The surface covered by this binder was a patch of strands and loops on UPF0235 protein ENF58_00035, from Candidatus Altarchaeota. It offered hydrophobic side chains, exposed backbone and several lysines.

Target sequence: MLECIREGKKGVLVDIRVIPNSKKEGLGYDKFGKRLKLRISSPATDGRANKQLIRIFSDLFGNCEIILGKFSRKKTILVRNWDIEHISRILGDRLDLGDDLDDIY

Starting design, a helical minibinder of 90 residues: PSLEERLERILRKLAENMKELIGPGDSEAMLRAADRWARIAAERGPDRTEREIERAIDEQAEKVVASGMRNPEVAMHVIPARAIEVLEAQ

From the binder's helix 1, Lys13 paired with target Glu65, Asn17 and Leu21 met target Ile67, and Glu20 reached the loop bearing target Lys9 and Lys10. Helix 3 ran along the target from Leu68 to Ser72.

All structures and outcomes here were computed, not measured, and real binding may differ. Each mutant was made from, and compared with, the best design so far, the incumbent. Changes always refer to the binder.

## Mutant 1: I22L and A81E

With I22L in helix 1 and A81E in helix 4, predicted affinity was higher, and both changes entered the incumbent. Neither position touched the target steadily before or after, so the contacts did not explain the gain.

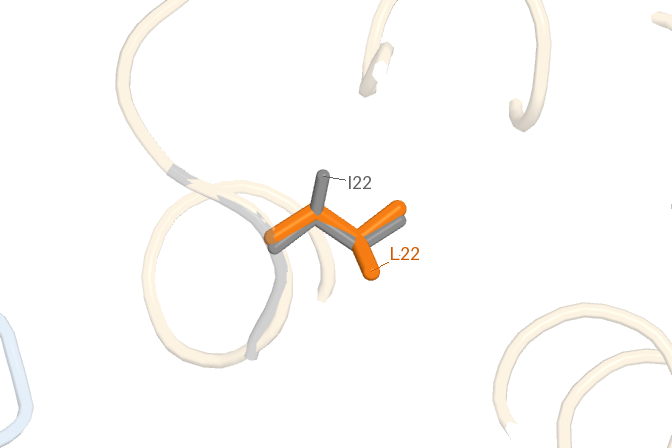
The I22L site, with the old side chain gray and the new one orange; target residues, blue in the close-ups, are too distant to appear. In every panel, a dashed line is a polar contact in that particular model; a bond that most other predictions lack is treated as absent in the text.

## Mutant 2: E20D, L21F and E54I

E20D, L21F and E54I together were predicted to diminish binding greatly, and the model could not place the binder reliably. Glu20 had hydrogen-bonded to the backbone of target Lys9 and Lys10, Leu21 had nestled against target Ile67, Leu68 and Thr76, and Glu54 had formed a salt bridge with target Lys70. Shorter reach, added bulk or lost charge could each have been responsible.

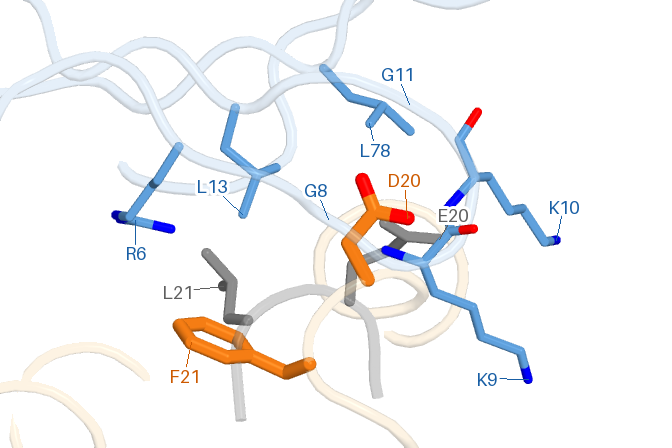
E20D and L21F, overlaid on the earlier pose, near target Lys9, Lys10 and Leu78.

## Mutant 3: N17R, E54L and E62S

The combination of N17R, E54L and E62S was computed to be highly unfavorable, leaving the binding pose uncertain. It altered three polar partners at once: Asn17 had hydrogen-bonded to the backbone of target Ile67, Glu54 had paired with target Lys70, and Glu62 had hydrogen-bonded to target Ser72.

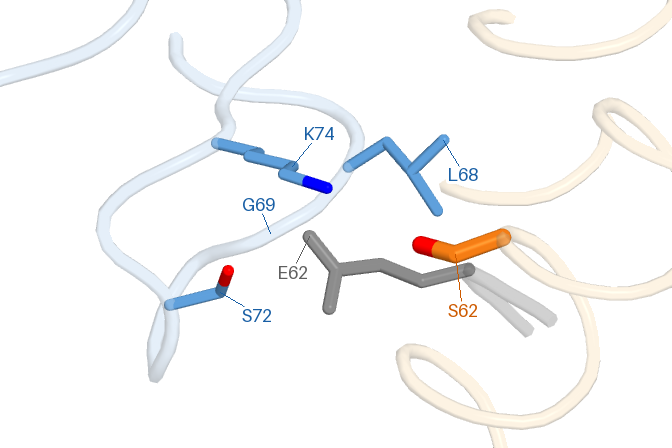
E62S, overlaid on the earlier pose, beside target Leu68, Gly69 and Ser72.

## Mutant 4: E20H

Predicted binding was much weaker with E20H alone, and no dependable pose emerged. Glutamate's carboxylate suits backbone NH groups in a lysine-bearing loop, and histidine's largely neutral ring probably could not stand in for it.

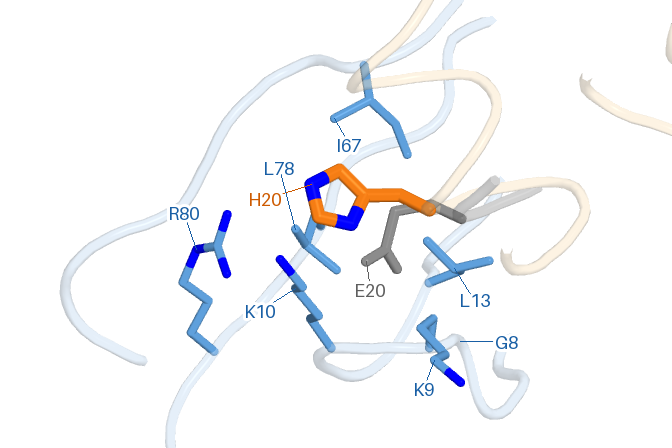
E20H beside target Gly8, Lys9 and Lys10.

## Mutant 5: R51Q and E62Y

R51Q with E62Y, both in helix 3, was predicted to be deleterious. Arg51 had rested against target Phe71, whereas glutamine made no lasting contact. Tyr62 still touched target Leu68 and reached Lys74, but gave up the contact with Gly69 and the hydrogen bond to Ser72. Either change may have cost binding in the model.

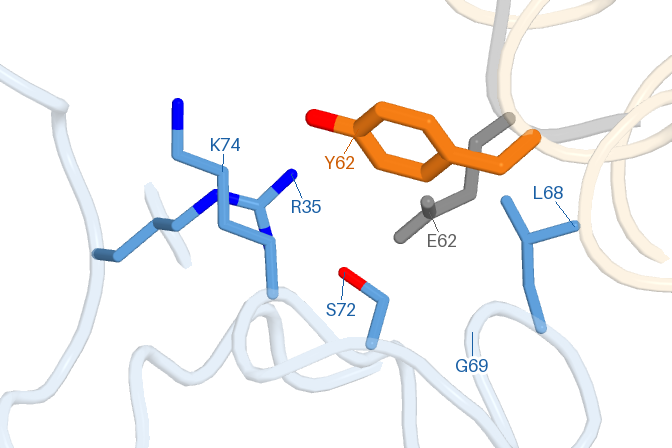
E62Y among target Leu68, Ser72 and Lys74.

## Mutant 6: K13R and E20G

For K13R with E20G, predicted affinity was far lower, and the binder's placement became unreliable. Arginine could in principle preserve Lys13's salt bridge with target Glu65. Glycine, which removes Glu20's whole side chain and tends to destabilize helices, was the likelier culprit.

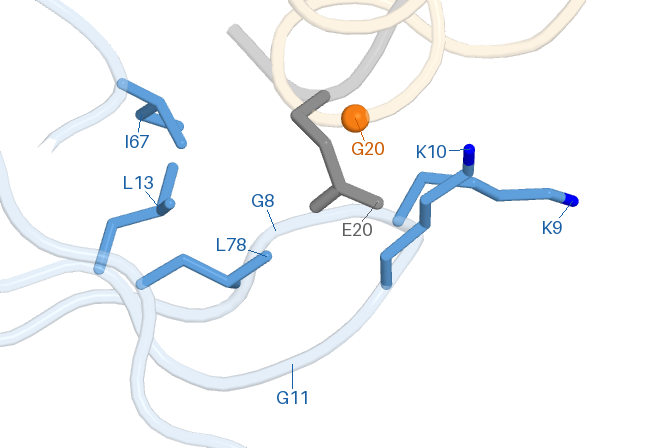
E20G near target Lys9, Lys10 and Ile67.

## Mutant 7: E20Q and R55L

Pairing E20Q with R55L was predicted to diminish binding sharply, with no trustworthy pose to inspect. One change neutralized the carboxylate at the target's Lys9 loop, and the other shortened a helix 3 side chain that had lain against target Phe71.

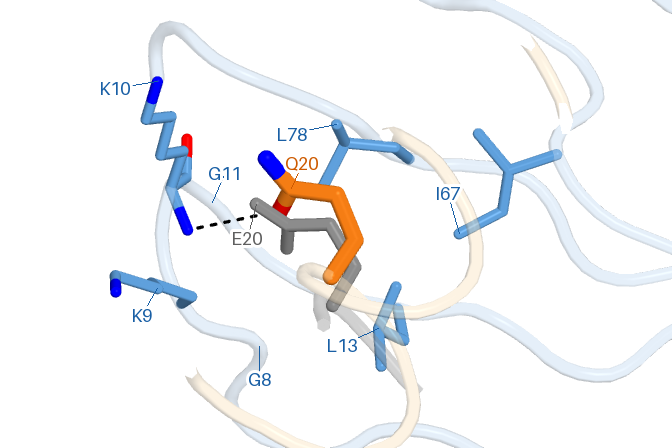
E20Q facing target Lys9, Lys10 and Leu78.

## Mutant 8: E20Q

E20Q by itself was computed to be strongly unfavorable. Glutamine kept the hydrogen bonds to the backbone of target Lys9 and Lys10 and most of the packing, losing only the contact with Ile67. Because the two side chains are nearly the same shape, this suggested that the negative charge itself mattered.

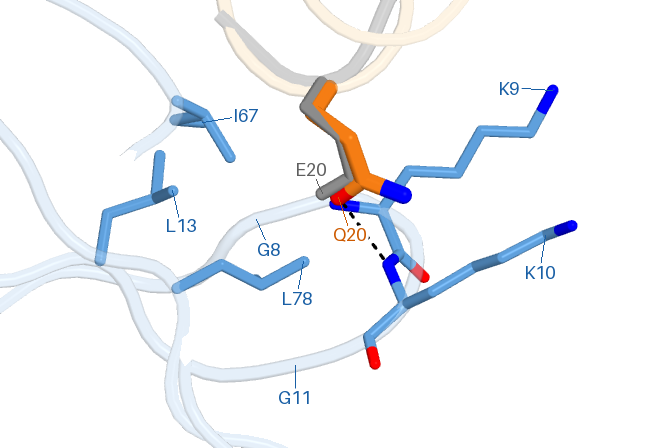
E20Q beside target Lys9, Lys10 and Ile67.

## Mutant 9: E54Q

With E54Q in helix 3, predicted binding was far weaker. The salt bridge to target Lys70 and the contact with Phe71 both vanished. Binder Asp58 also lost its hydrogen bond to target Gly69, and binder Glu62 its contact with target Leu68, so the charge pair may have helped seat the whole helix.

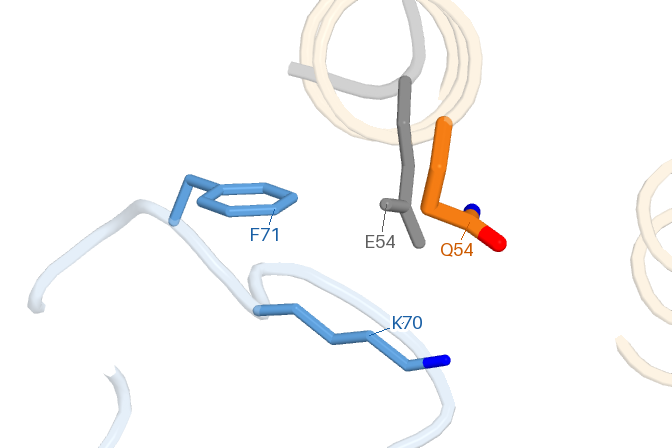
E54Q next to target Lys70 and Phe71.

## Mutant 10: E54R and D58F

E54R and D58F together were predicted to be severely deleterious, and the model settled on no convincing pose. Arginine put a positive charge where glutamate had met target Lys70. Phenylalanine could not reproduce Asp58's hydrogen bonds to the backbone of target Gly69, Lys70 and Phe71. Their separate effects remained unknown.

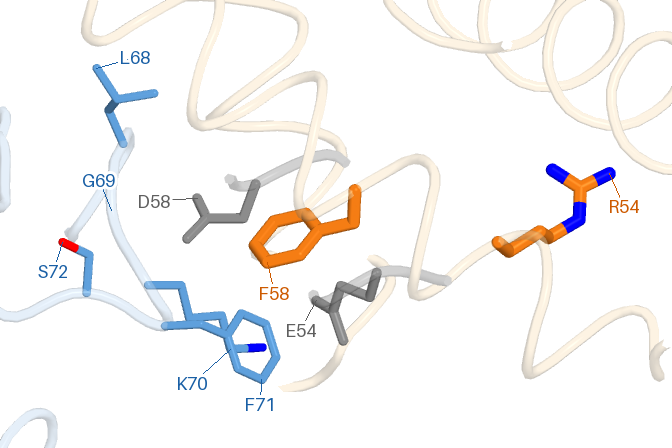
E54R and D58F, overlaid on the earlier pose, along target Gly69, Lys70 and Phe71.

## Mutant 11: N17H and K19L

Predicted affinity was much lower after N17H and K19L in helix 1. His17 kept asparagine's contacts with target Ile67 and added a hydrogen bond to target Glu65. Leu19 just grazed target Lys9, where lysine had made no steady contact. These contacts gave no clear reason for the drop.

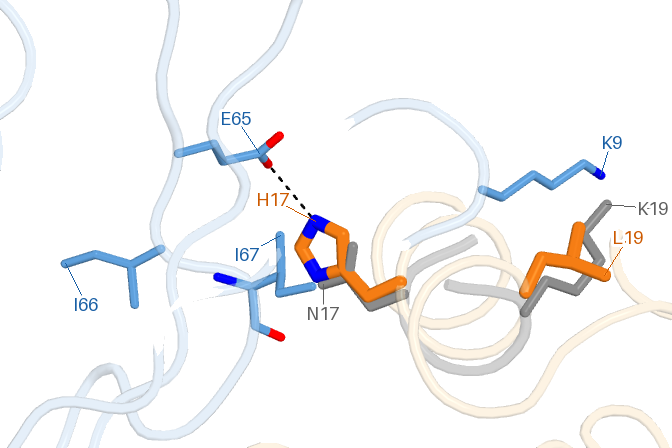
N17H and K19L with target Lys9, Glu65 and Ile67.

## Mutant 12: D58W

D58W was predicted to boost binding, and this mutant became the incumbent. Tryptophan gave up aspartate's backbone hydrogen bonds and spread over target Ile66, Ile67, Leu68, Lys70 and Phe71. Burying this largely nonpolar surface apparently outweighed the lost bonds, even though binder Glu62 stopped touching target Leu68 and Gly69.

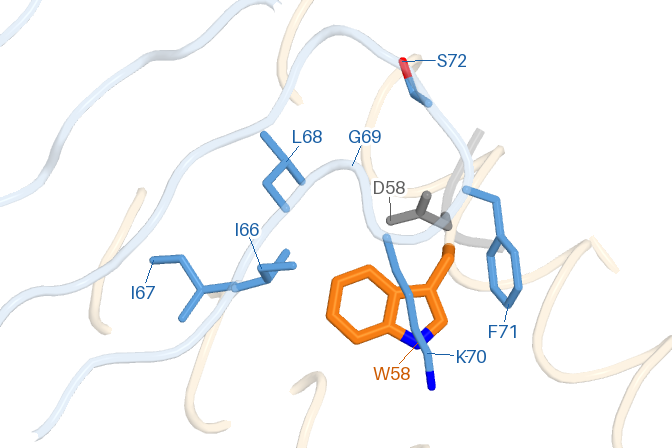
D58W against the target stretch from Ile66 to Ser72.

## Mutant 13: E54D

E54D was computed to be unfavorable. Aspartate still formed the salt bridge with target Lys70, so the contacts alone did not account for the result. Its shorter reach or poorer fit to a helix may have contributed.

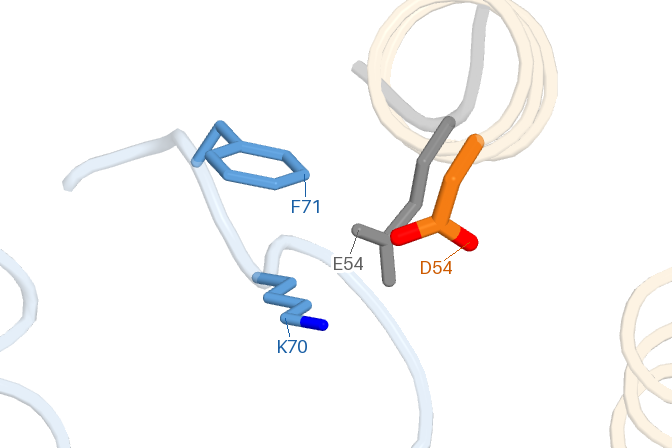
E54D beside target Lys70 and Phe71.

## Mutant 14: M18A, R55M and A61V

With M18A, R55M and A61V, predicted binding was much weaker and the pose was in doubt. Met18 had made no steady target contact, Arg55 had leaned on target Phe71, and Ala61 had only brushed target Leu68. Disturbed packing within the binder was as plausible as a poorer interface.

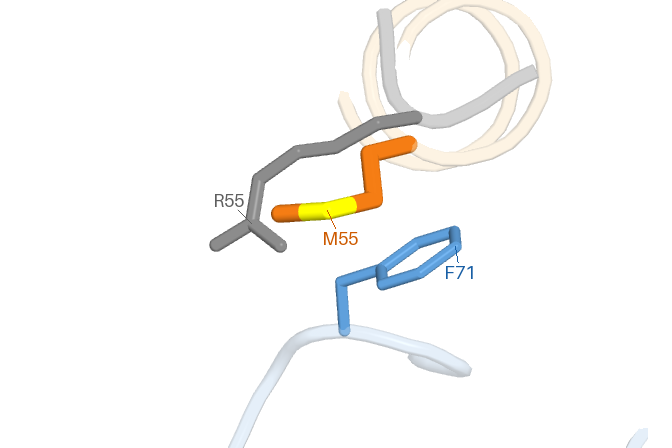
R55M, overlaid on the earlier pose, next to target Phe71.

## Mutant 15: E62V

On its own, E62V was predicted to be highly deleterious, and the binder could not be positioned with confidence. In this Trp58 incumbent, Glu62's one contact had been a hydrogen bond to target Ser72. Valine cannot form that bond, which may have mattered with position 58 no longer bonded to the same loop.

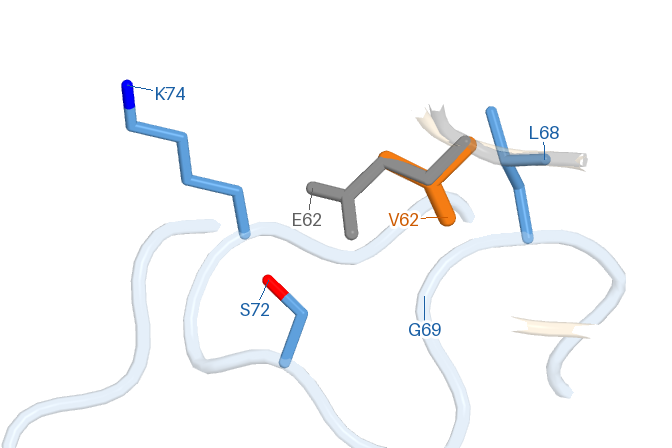
E62V, overlaid on the earlier pose, near target Leu68 and Ser72.

## Mutant 16: E16V, N17E and E20R

Making E16V, N17E and E20R in helix 1 left predicted affinity far lower, without a credible pose. Glu16 had made no steady contact, but Asn17 had hydrogen-bonded to the backbone of target Ile67. Reversing Glu20's charge beside target Lys9 and Lys10 probably hurt, though it was not tested separately.

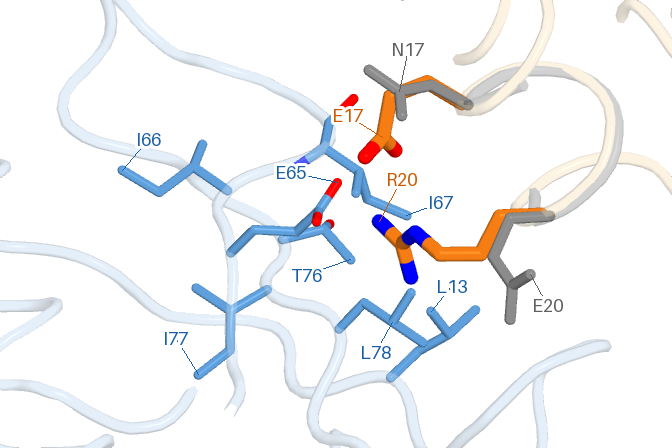
N17E and E20R, overlaid on the earlier pose, near target Glu65, Ile67 and Leu78.

## Mutant 17: D47G, W58D and E62V

D47G, W58D and E62V together were predicted to be beneficial, and all three were carried forward. The restored Asp58 again hydrogen-bonded to the backbone of target Gly69, Lys70 and Phe71. Val62 traded the bond to target Ser72 for contact with Leu68, and binder Leu21 regained target Thr76. Loop position 47 stayed clear of the target.

Valine had fared badly alongside Trp58, so perhaps it was tolerated once Asp58 held the target's loop. An indirect contribution from Gly47 could not be excluded.

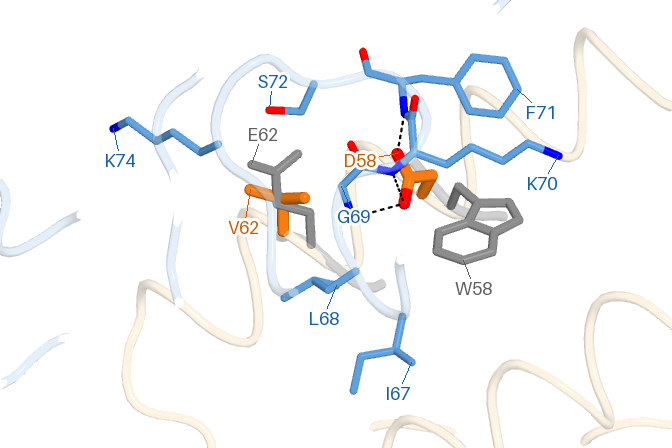
W58D and E62V along target Leu68, Gly69, Lys70 and Phe71.

## Mutant 18: R55V and A61L

R55V with A61L was predicted to diminish binding substantially. Val55 still touched target Phe71, and Leu61 pressed more fully on target Leu68 than alanine had, but binder Leu21 lost target Thr76. Extra bulk may have shifted the helices, or valine may have been a poor substitute for arginine's long side chain.

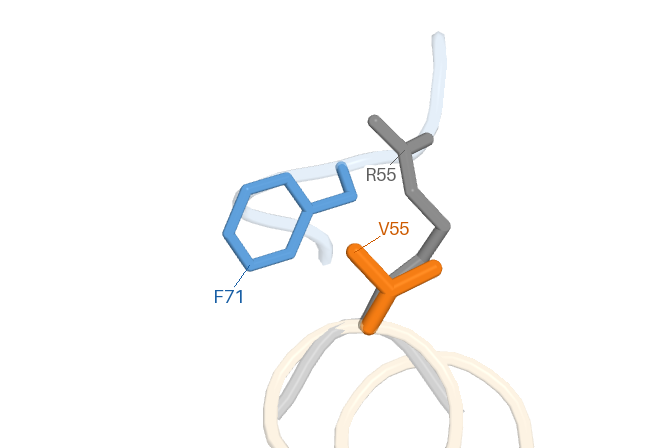
R55V beside target Phe71.

## What this target wanted

The best design was mutant 17, which differed from the start by I22L, D47G, E62V and A81E. Its predicted binding was far stronger than the starting design's, and its interface was modelled with confidence.

Final sequence: PSLEERLERILRKLAENMKELLGPGDSEAMLRAADRWARIAAERGPGRTEREIERAIDEQAVKVVASGMRNPEVAMHVIPERAIEVLEAQ

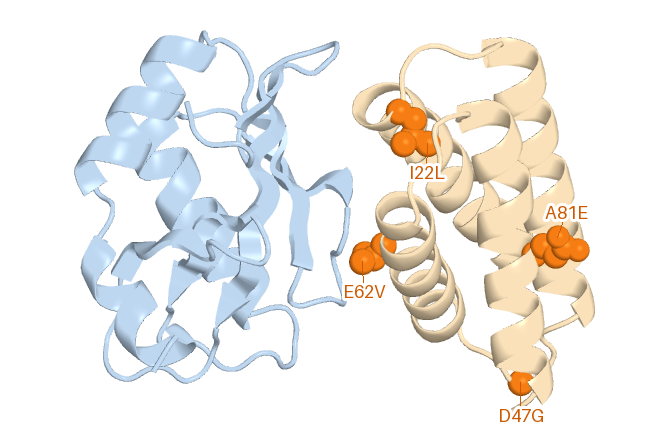
The whole final complex, with the target pale blue, the binder pale orange and side chains that differ from the start as orange spheres.

Above all, the predictions favored two binder glutamates: Glu20 at the backbone of target Lys9 and Lys10, and Glu54 paired with target Lys70. Even glutamine was strongly disfavored at either position, and aspartate fell short at 54.

Binder position 58 could take aspartate to bond the target's Gly69 to Phe71 backbone, or tryptophan to cover the adjoining nonpolar surface. The choice appeared linked to position 62, where valine was favored only in the company of Asp58 and Gly47.

Around these, the best design placed nonpolar Leu21, Val62 and Val65 against target Leu68, and the long side chains of Arg51 and Arg55 against target Phe71. Its Asn17 bonded to the backbone of target Ile67, and its Lys13 paired with target Glu65. Evidence for these was less direct, since none was varied alone apart from position 62, and Val65 was never varied.

The predictions argued against removing or reversing either glutamate's charge and, more tentatively, against replacing the two arginines or enlarging Ala61.